# Mutating a minibinder against a Haloarcula amino acid-binding protein

The target was an amino acid-binding protein from Haloarcula.

Target sequence: MSDAQTDVRAYTLRLELVDEPGELLRSLRPIAEHGGNLLSIFHERGNVTPRGHIPVEVDIEATPDRFETIVDGLRDAGINVIQAGTERYSEGMTIILSGHLIDTDLSDTLSQIQETKSATVTDISLSAPAGASDISSARMKLATESGSTEEVLSVIRDIAEEKDLRLVEPLTTGGAE

Starting binder: MRFFYYIEDGILGAFASFEADGAVLTAVIEERGDEITVRERADRPPSRDARREFSELLPLLVFFFRRYRRAHR

This is the structural model for those sequences.
């Protein structure tokens, strides 16, 4: 009998990739092969270190056993794994944003949230009843680091103010969904 | 590169952006009934290498999209 739903956890992999074409693709294959669910990627090719490597952050869902296998697979492929967190996202919250979400660049909004490095968006439900130029709403589930939920909320409030969006915050913070 | 999921009007989607050689390539992956669609955009004409690299990533991103859909239904 399986408790797979209760065994799946969110993990962060911090990798260092050689600045060559195909290295990101090569880093995603062990995740795919060993049953990881990709949540997000943050990879900027222009930030080459003195060693000529690019830092990449990849958030995934996996069971602990699958996560270990994924990390082993990355190392076996010669990819430098800087950090492999096992308990980074132990909290969560749901928020609602409404306003001109698409006109103000929804991708940028989600990227700014994830740039905090303390949260990742695990699910988003967007309603845009008359198209991109109309008022939309988005319900977002976030996985957050223990103790960082209020900091992440503060960042989201700043984004909402900057983009003139309405934010509906959770009644309590720190609850997982 | 940035990658993440969203739901719009009950439809699961994912957004990917890939910056290379001064161009930003984007793709929207969405579930449409039993099919998955991919809509690509570029803010300016990409180099051949940038387009090739992004086009090689997309099938794997679609693979992850299907797996995510299965896990989060």

All structures and changes in binding described here came from prediction, not experiment.

1. Serine in place of Phe64, on the binder's helix, was computed to be strongly unfavorable. The phenyl ring had rested against the target's Ile31, Ala32 and Leu38. Serine still touched Leu38 and hydrogen-bonded to its backbone and to Asn37, but lost the other hydrophobic partners. Polar bonds apparently could not replace a large nonpolar surface, and the starting design remained the incumbent.

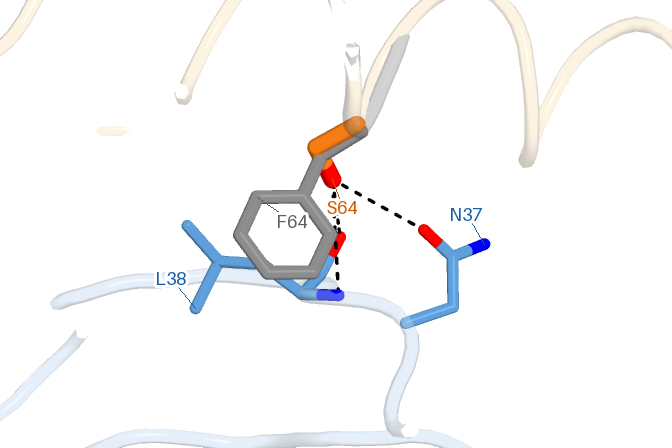
Serine in place of Phe64 near target Asn37 and Leu38, with the old binder overlaid on the new pose, the old side chain gray, the new orange and target residues blue. Throughout, dashed lines are the polar contacts of just the one model drawn; a bond that most other predictions lack is treated as absent in the text.

2. Glycine in place of Phe3, together with phenylalanine in place of Tyr68, was also computed to be highly unfavorable. On the binder's first strand, Phe3 had packed against target Leu38 and Ile41, while Tyr68 on the helix had met Leu39. The mutant could not be placed reliably on the target. Losing a whole side chain at position 3 was a plausible cause, but the mutations were not separated.

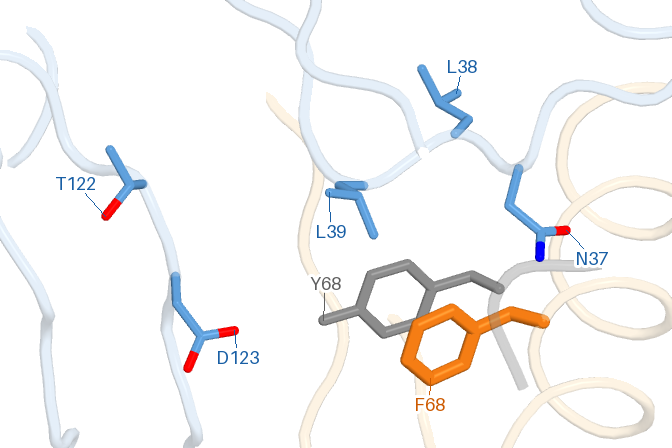
Phenylalanine in place of Tyr68, with target Asn37, Leu38, Leu39 and Asp123.

3. Glutamate in place of Arg2 and lysine in place of Ile7, both on the first strand, were together computed to be favorable. Glu2 kept arginine's contact with target Phe42 but gave up its hydrogen bond to Ser111 and salt bridge to Glu115. Lys7 made no persistent contact, whereas isoleucine had touched Ile124 and Ser125 and paired with the backbone of Ile124 and Leu126. These losses did not explain the gain. The double mutant became the incumbent.

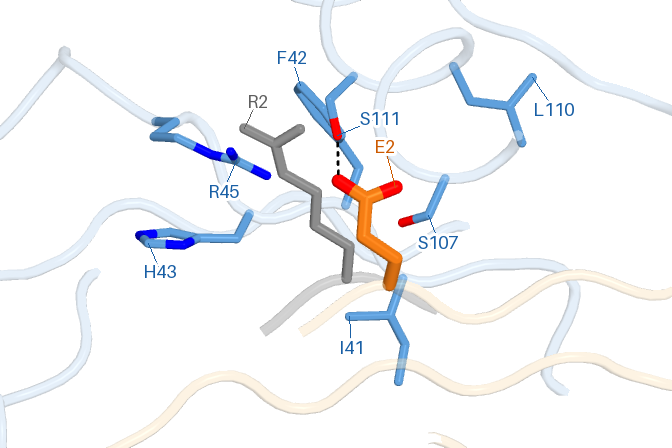
Glutamate in place of Arg2, with target Phe42, Arg45 and Ser111.

4. Arginine in place of the helix residue Glu53 was computed to be unfavorable. Glutamate had lain against Pro21 in a target loop and hydrogen-bonded to the backbone of Gly22. Arginine only grazed Pro21, which suggested a poorer fit to the loop. The mutation was dropped.

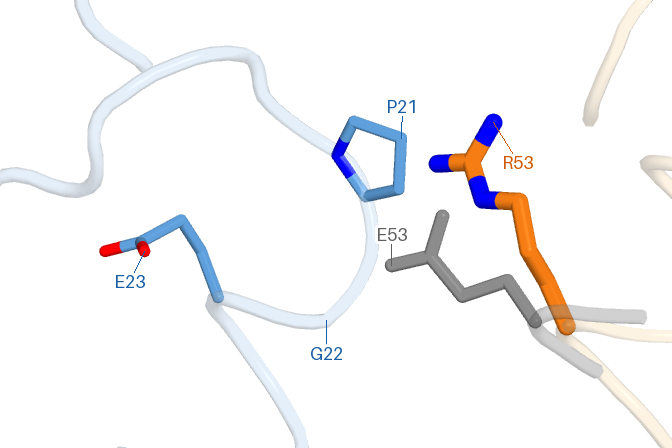
Arginine in place of Glu53, with target Pro21, Gly22 and Glu23.

5. The prediction for leucine in place of Phe3 was unfavorable. Leucine preserved the packing against target Leu38 and Ile41 and the backbone hydrogen bond to Ile41, and new contacts even appeared elsewhere. The contacts thus offered no explanation, although the smaller side chain may have filled the site less completely. Phe3 stayed.

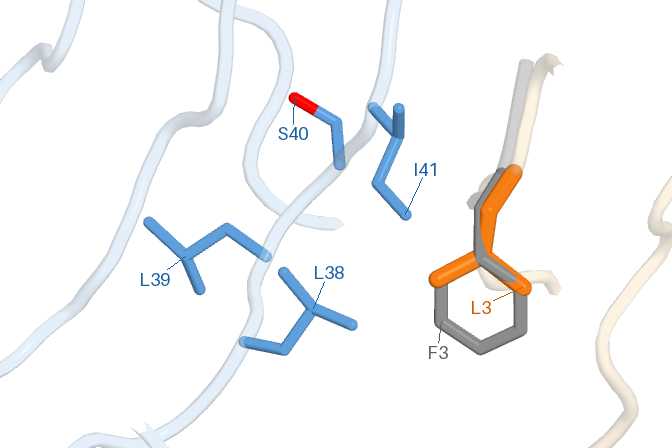
Leucine in place of Phe3, with target Leu38 and Ile41.

6. A mutant with threonine in place of Leu57 and glutamine in place of Phe64 was computed to be very unfavorable. On the binder's helix, Leu57 had packed against target Leu24 and Leu25; threonine merely brushed Leu25 and Leu28. Glutamine touched Leu38 and hydrogen-bonded to the backbone of Gly36 and Leu38, but lost Ile31 and Ala32. Both mutations set polar groups against a hydrophobic surface, so either could have contributed. Neither was kept.

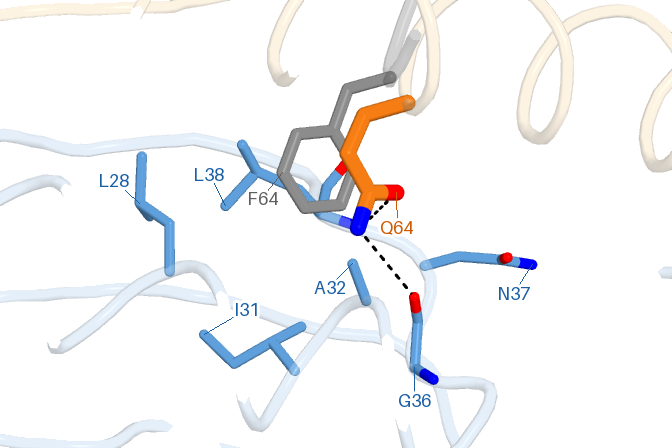
Glutamine in place of Phe64, with target Ile31, Ala32, Gly36 and Leu38.

7. Lysine in place of Arg39, on the binder's fourth strand, was computed to be about neutral. The positive charge was conserved, and neither side chain made lasting contact with the target. The incumbent stood.

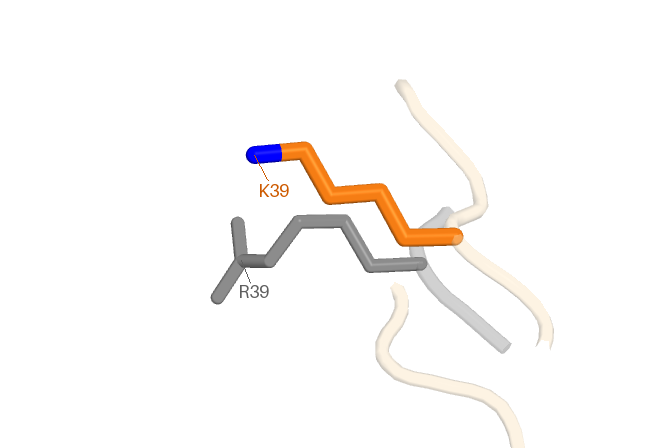
Lysine in place of Arg39, with no target residue near enough to draw.

8. Methionine in place of Leu57, combined with tyrosine in place of Phe63, came out as unfavorable in the computation. Both helix positions kept their target partners, Leu24 and Leu25 for methionine and Ala32 for tyrosine. Binder Arg67, however, lost its hydrogen bond to the Ala32 backbone. These conservative mutations may have disturbed the helix's seating, though their separate effects were unknown, and both were discarded.

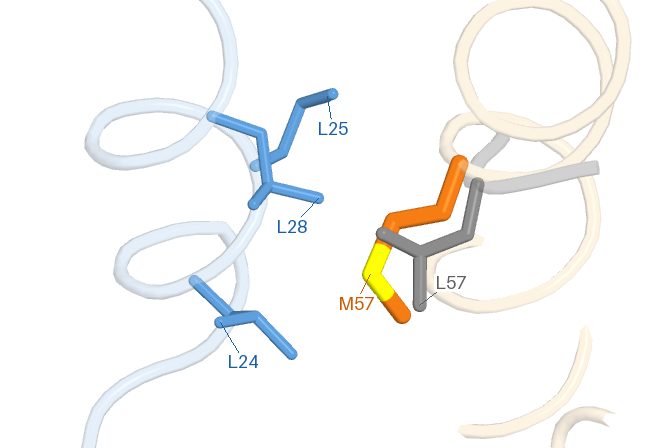
Methionine in place of Leu57, with target Leu24, Leu25 and Leu28.

9. With lysine in place of Glu2, predicted binding was essentially unchanged. The residue traded packing against target Phe42 for a hydrogen bond to Ser111. Tolerance of this reversal suggested that negative charge was not required here. The incumbent kept Glu2.

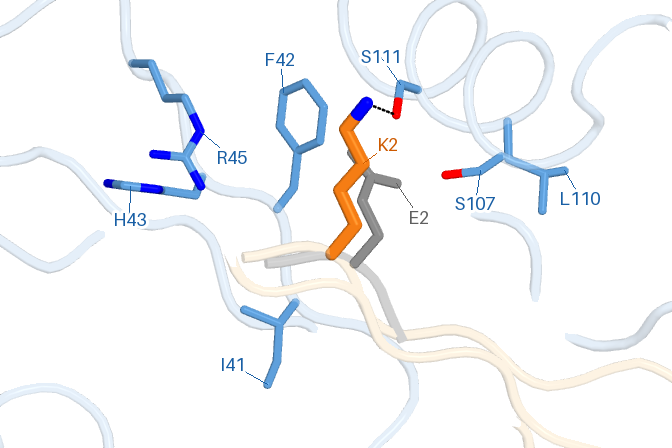
Lysine in place of Glu2, with target Phe42 and Ser111.

10. Threonine in place of Glu2 and tyrosine in place of Leu61 were jointly computed to be roughly neutral. Threonine left target Phe42 and only skimmed Ile41 and Ser111. On the binder's helix, tyrosine packed against Leu28, Leu38 and Ile41, where leucine had scarcely reached Leu28 and Leu38. The fuller packing brought no net gain in this pairing, and neither mutation was adopted.

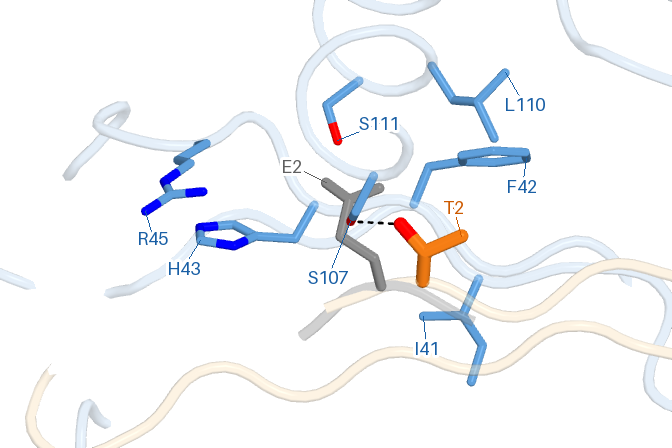
Threonine in place of Glu2, with target Ile41, Phe42 and Ser111.

11. Lysine in place of Arg67, late in the binder's helix, was computed to be unfavorable. Lysine still lay against target Gly35 and Asn37, but lost arginine's contact with Ala32 and its hydrogen bonds to the backbone of Ala32 and Gly36. Since the charge was conserved, the branched guanidinium group, which can donate bonds in several directions, was probably what mattered. Arg67 was retained.

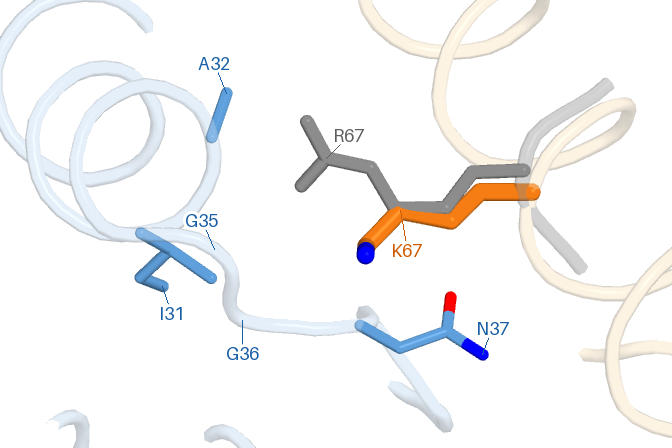
Lysine in place of Arg67, with target Ala32, Gly35, Gly36 and Asn37.

12. Little computed change followed from glutamate in place of Asp49. This position, early in the binder's helix, had no stable target contact with either acidic side chain, so the extra length had little to act on. The incumbent stayed.

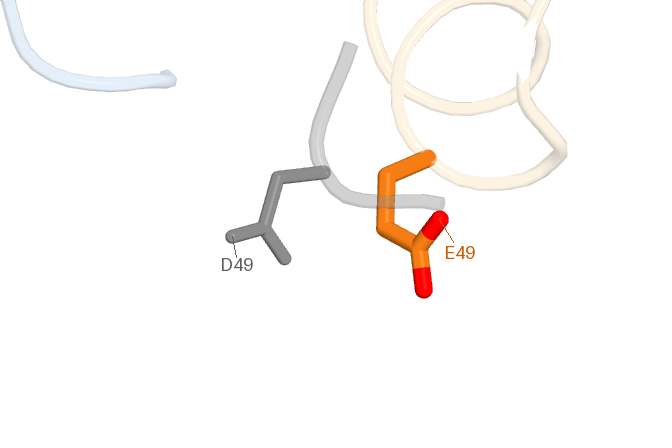
Glutamate in place of Asp49, with no target residue close enough to show.

13. For isoleucine in place of Tyr68, the computed effect was unfavorable. Tyrosine had reached from the helix to target Leu39, whereas isoleucine met Asn37 instead. The shorter, branched side chain probably could not cover the same hydrophobic surface, and the mutation was set aside.

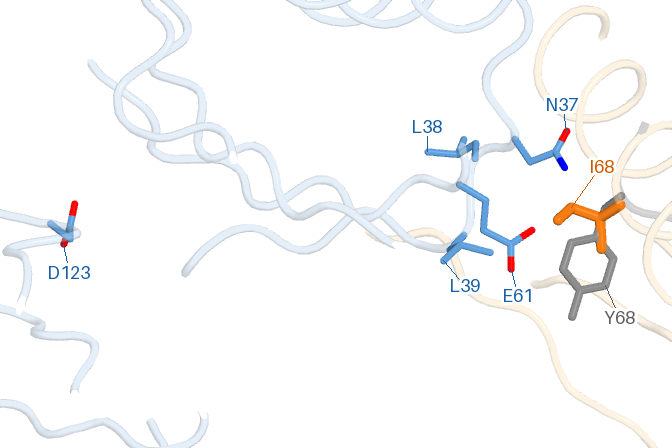
Isoleucine in place of Tyr68, with target Asn37, Leu38 and Leu39.

14. Arginine in place of Gly13, on the binder's second strand, was computed to be favorable. Neither residue contacted the target consistently, so any explanation was speculative. Glycine is a poor strand former, and replacing it may have steadied the fold; the added charge could also have acted at a distance. This mutant became the incumbent, carrying Glu2, Lys7 and Arg13.

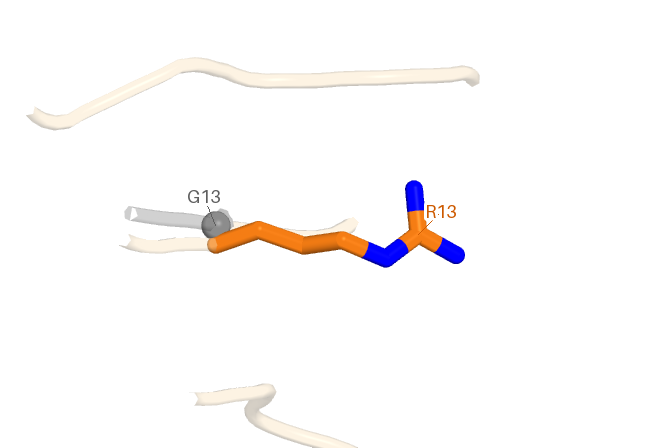
Arginine in place of Gly13, with no target residue within drawing range.

15. Serine in place of Ala71, at the end of the binder's helix, made no appreciable difference to predicted binding. Alanine had hardly touched target Asn37, and serine hydrogen-bonded to it. Such a peripheral bond may only have replaced one to water. Ala71 remained.

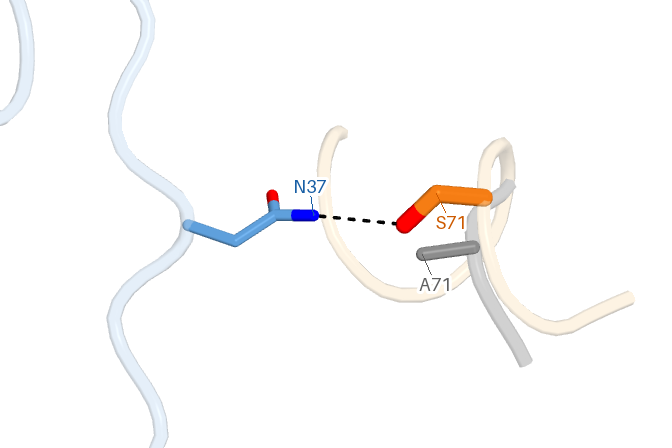
Serine in place of Ala71, with target Asn37.

16. Serine in place of Met1, along with lysine in place of Phe3, was computed to be severely unfavorable. The terminal methionine had packed against target Leu24 and Ile41, and Phe3 against Leu38 and Ile41. Neither replacement held on to the target, and the backbone bond to Ile41 vanished. Polar side chains seemed ill suited to this hydrophobic patch, though their shares of the loss were unresolved. Both were rejected.

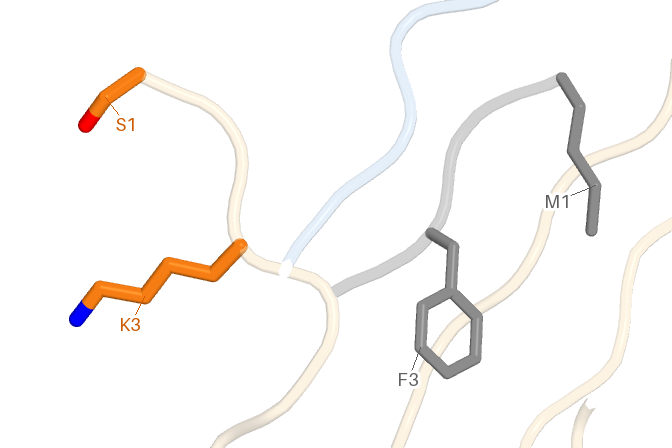
Serine in place of Met1 and lysine in place of Phe3, with the old binder overlaid on the new pose and no target residue near enough to draw.

17. Tyrosine in place of Arg67 was computed to be unfavorable. It packed along target Gly35, Gly36 and Asn37 and hydrogen-bonded to the Gly35 backbone, but arginine's bonds to the backbone of Ala32 and Gly36 were gone. As with lysine, their loss was the likely cost, and arginine stayed.

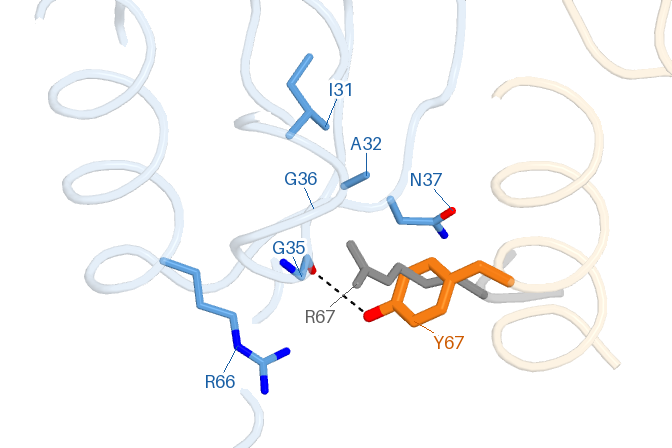
Tyrosine in place of Arg67, with target Ala32, Gly35, Gly36 and Asn37.

18. Tryptophan in place of Glu53 was computed to be close to neutral. It covered target Pro21, Gly22 and Leu24 and hydrogen-bonded to the backbone of Pro21 instead of Gly22, while binder Leu57 lost contact with Leu25. Unlike arginine, tryptophan stayed engaged with the loop, perhaps explaining why it was tolerated. The incumbent kept Glu53.

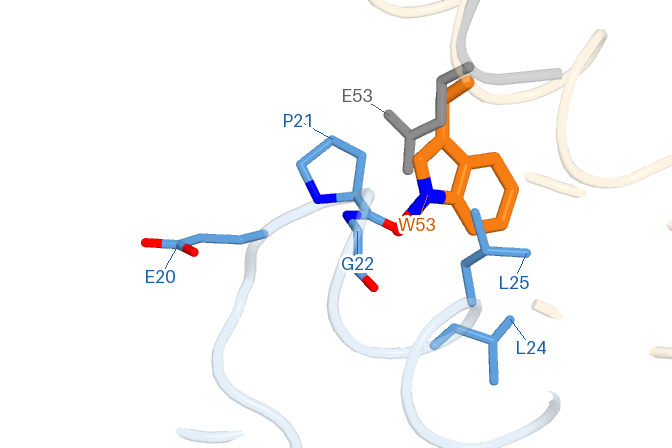
Tryptophan in place of Glu53, with target Pro21, Gly22, Leu24 and Leu25.

The best design overall was mutant 14, with glutamate in place of Arg2, lysine in place of Ile7 and arginine in place of Gly13. It was computed to be far more favorable than the starting design, and its interface was modelled with confidence.

Final binder: MEFFYYKEDGILRAFASFEADGAVLTAVIEERGDEITVRERADRPPSRDARREFSELLPLLVFFFRRYRRAHR

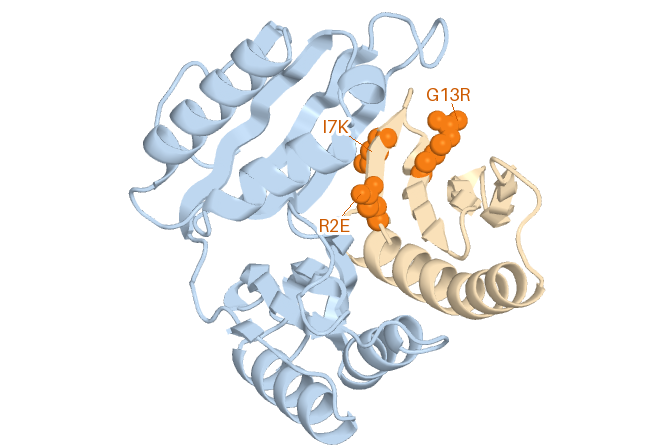
The final complex, with the target pale blue, the binder pale orange and the side chains that differ from the start as orange spheres.

Against this target, the predictions favored a strand and a helix bearing large hydrophobic side chains. The binder's first strand made backbone hydrogen bonds to target Ile41, Ile124 and Leu126, the latter two through Lys7 in the final model. Phe3 covered target Leu38 and Ile41 better than leucine apparently could, while Phe64 covered Ile31, Ala32 and Leu38. Binder Met1 and Leu57 met target Leu24, although neither was mutated alone.

At the margins, the predictions preferred arginine at binder position 67, bonded to the backbone of target Ala32 and Gly36, and tyrosine at 68, reaching Leu39. Position 53 accepted glutamate or tryptophan, both of which packed and hydrogen-bonded against the target's Pro21 loop. Position 2 tolerated either charge, and arginine was preferred to glycine at 13 despite making no steady contact.

The predictions argued most strongly against small or polar residues at binder positions 3 and 64, which featured in every large loss. They also discouraged arginine at 53 and gave little reason to add peripheral contacts for their own sake.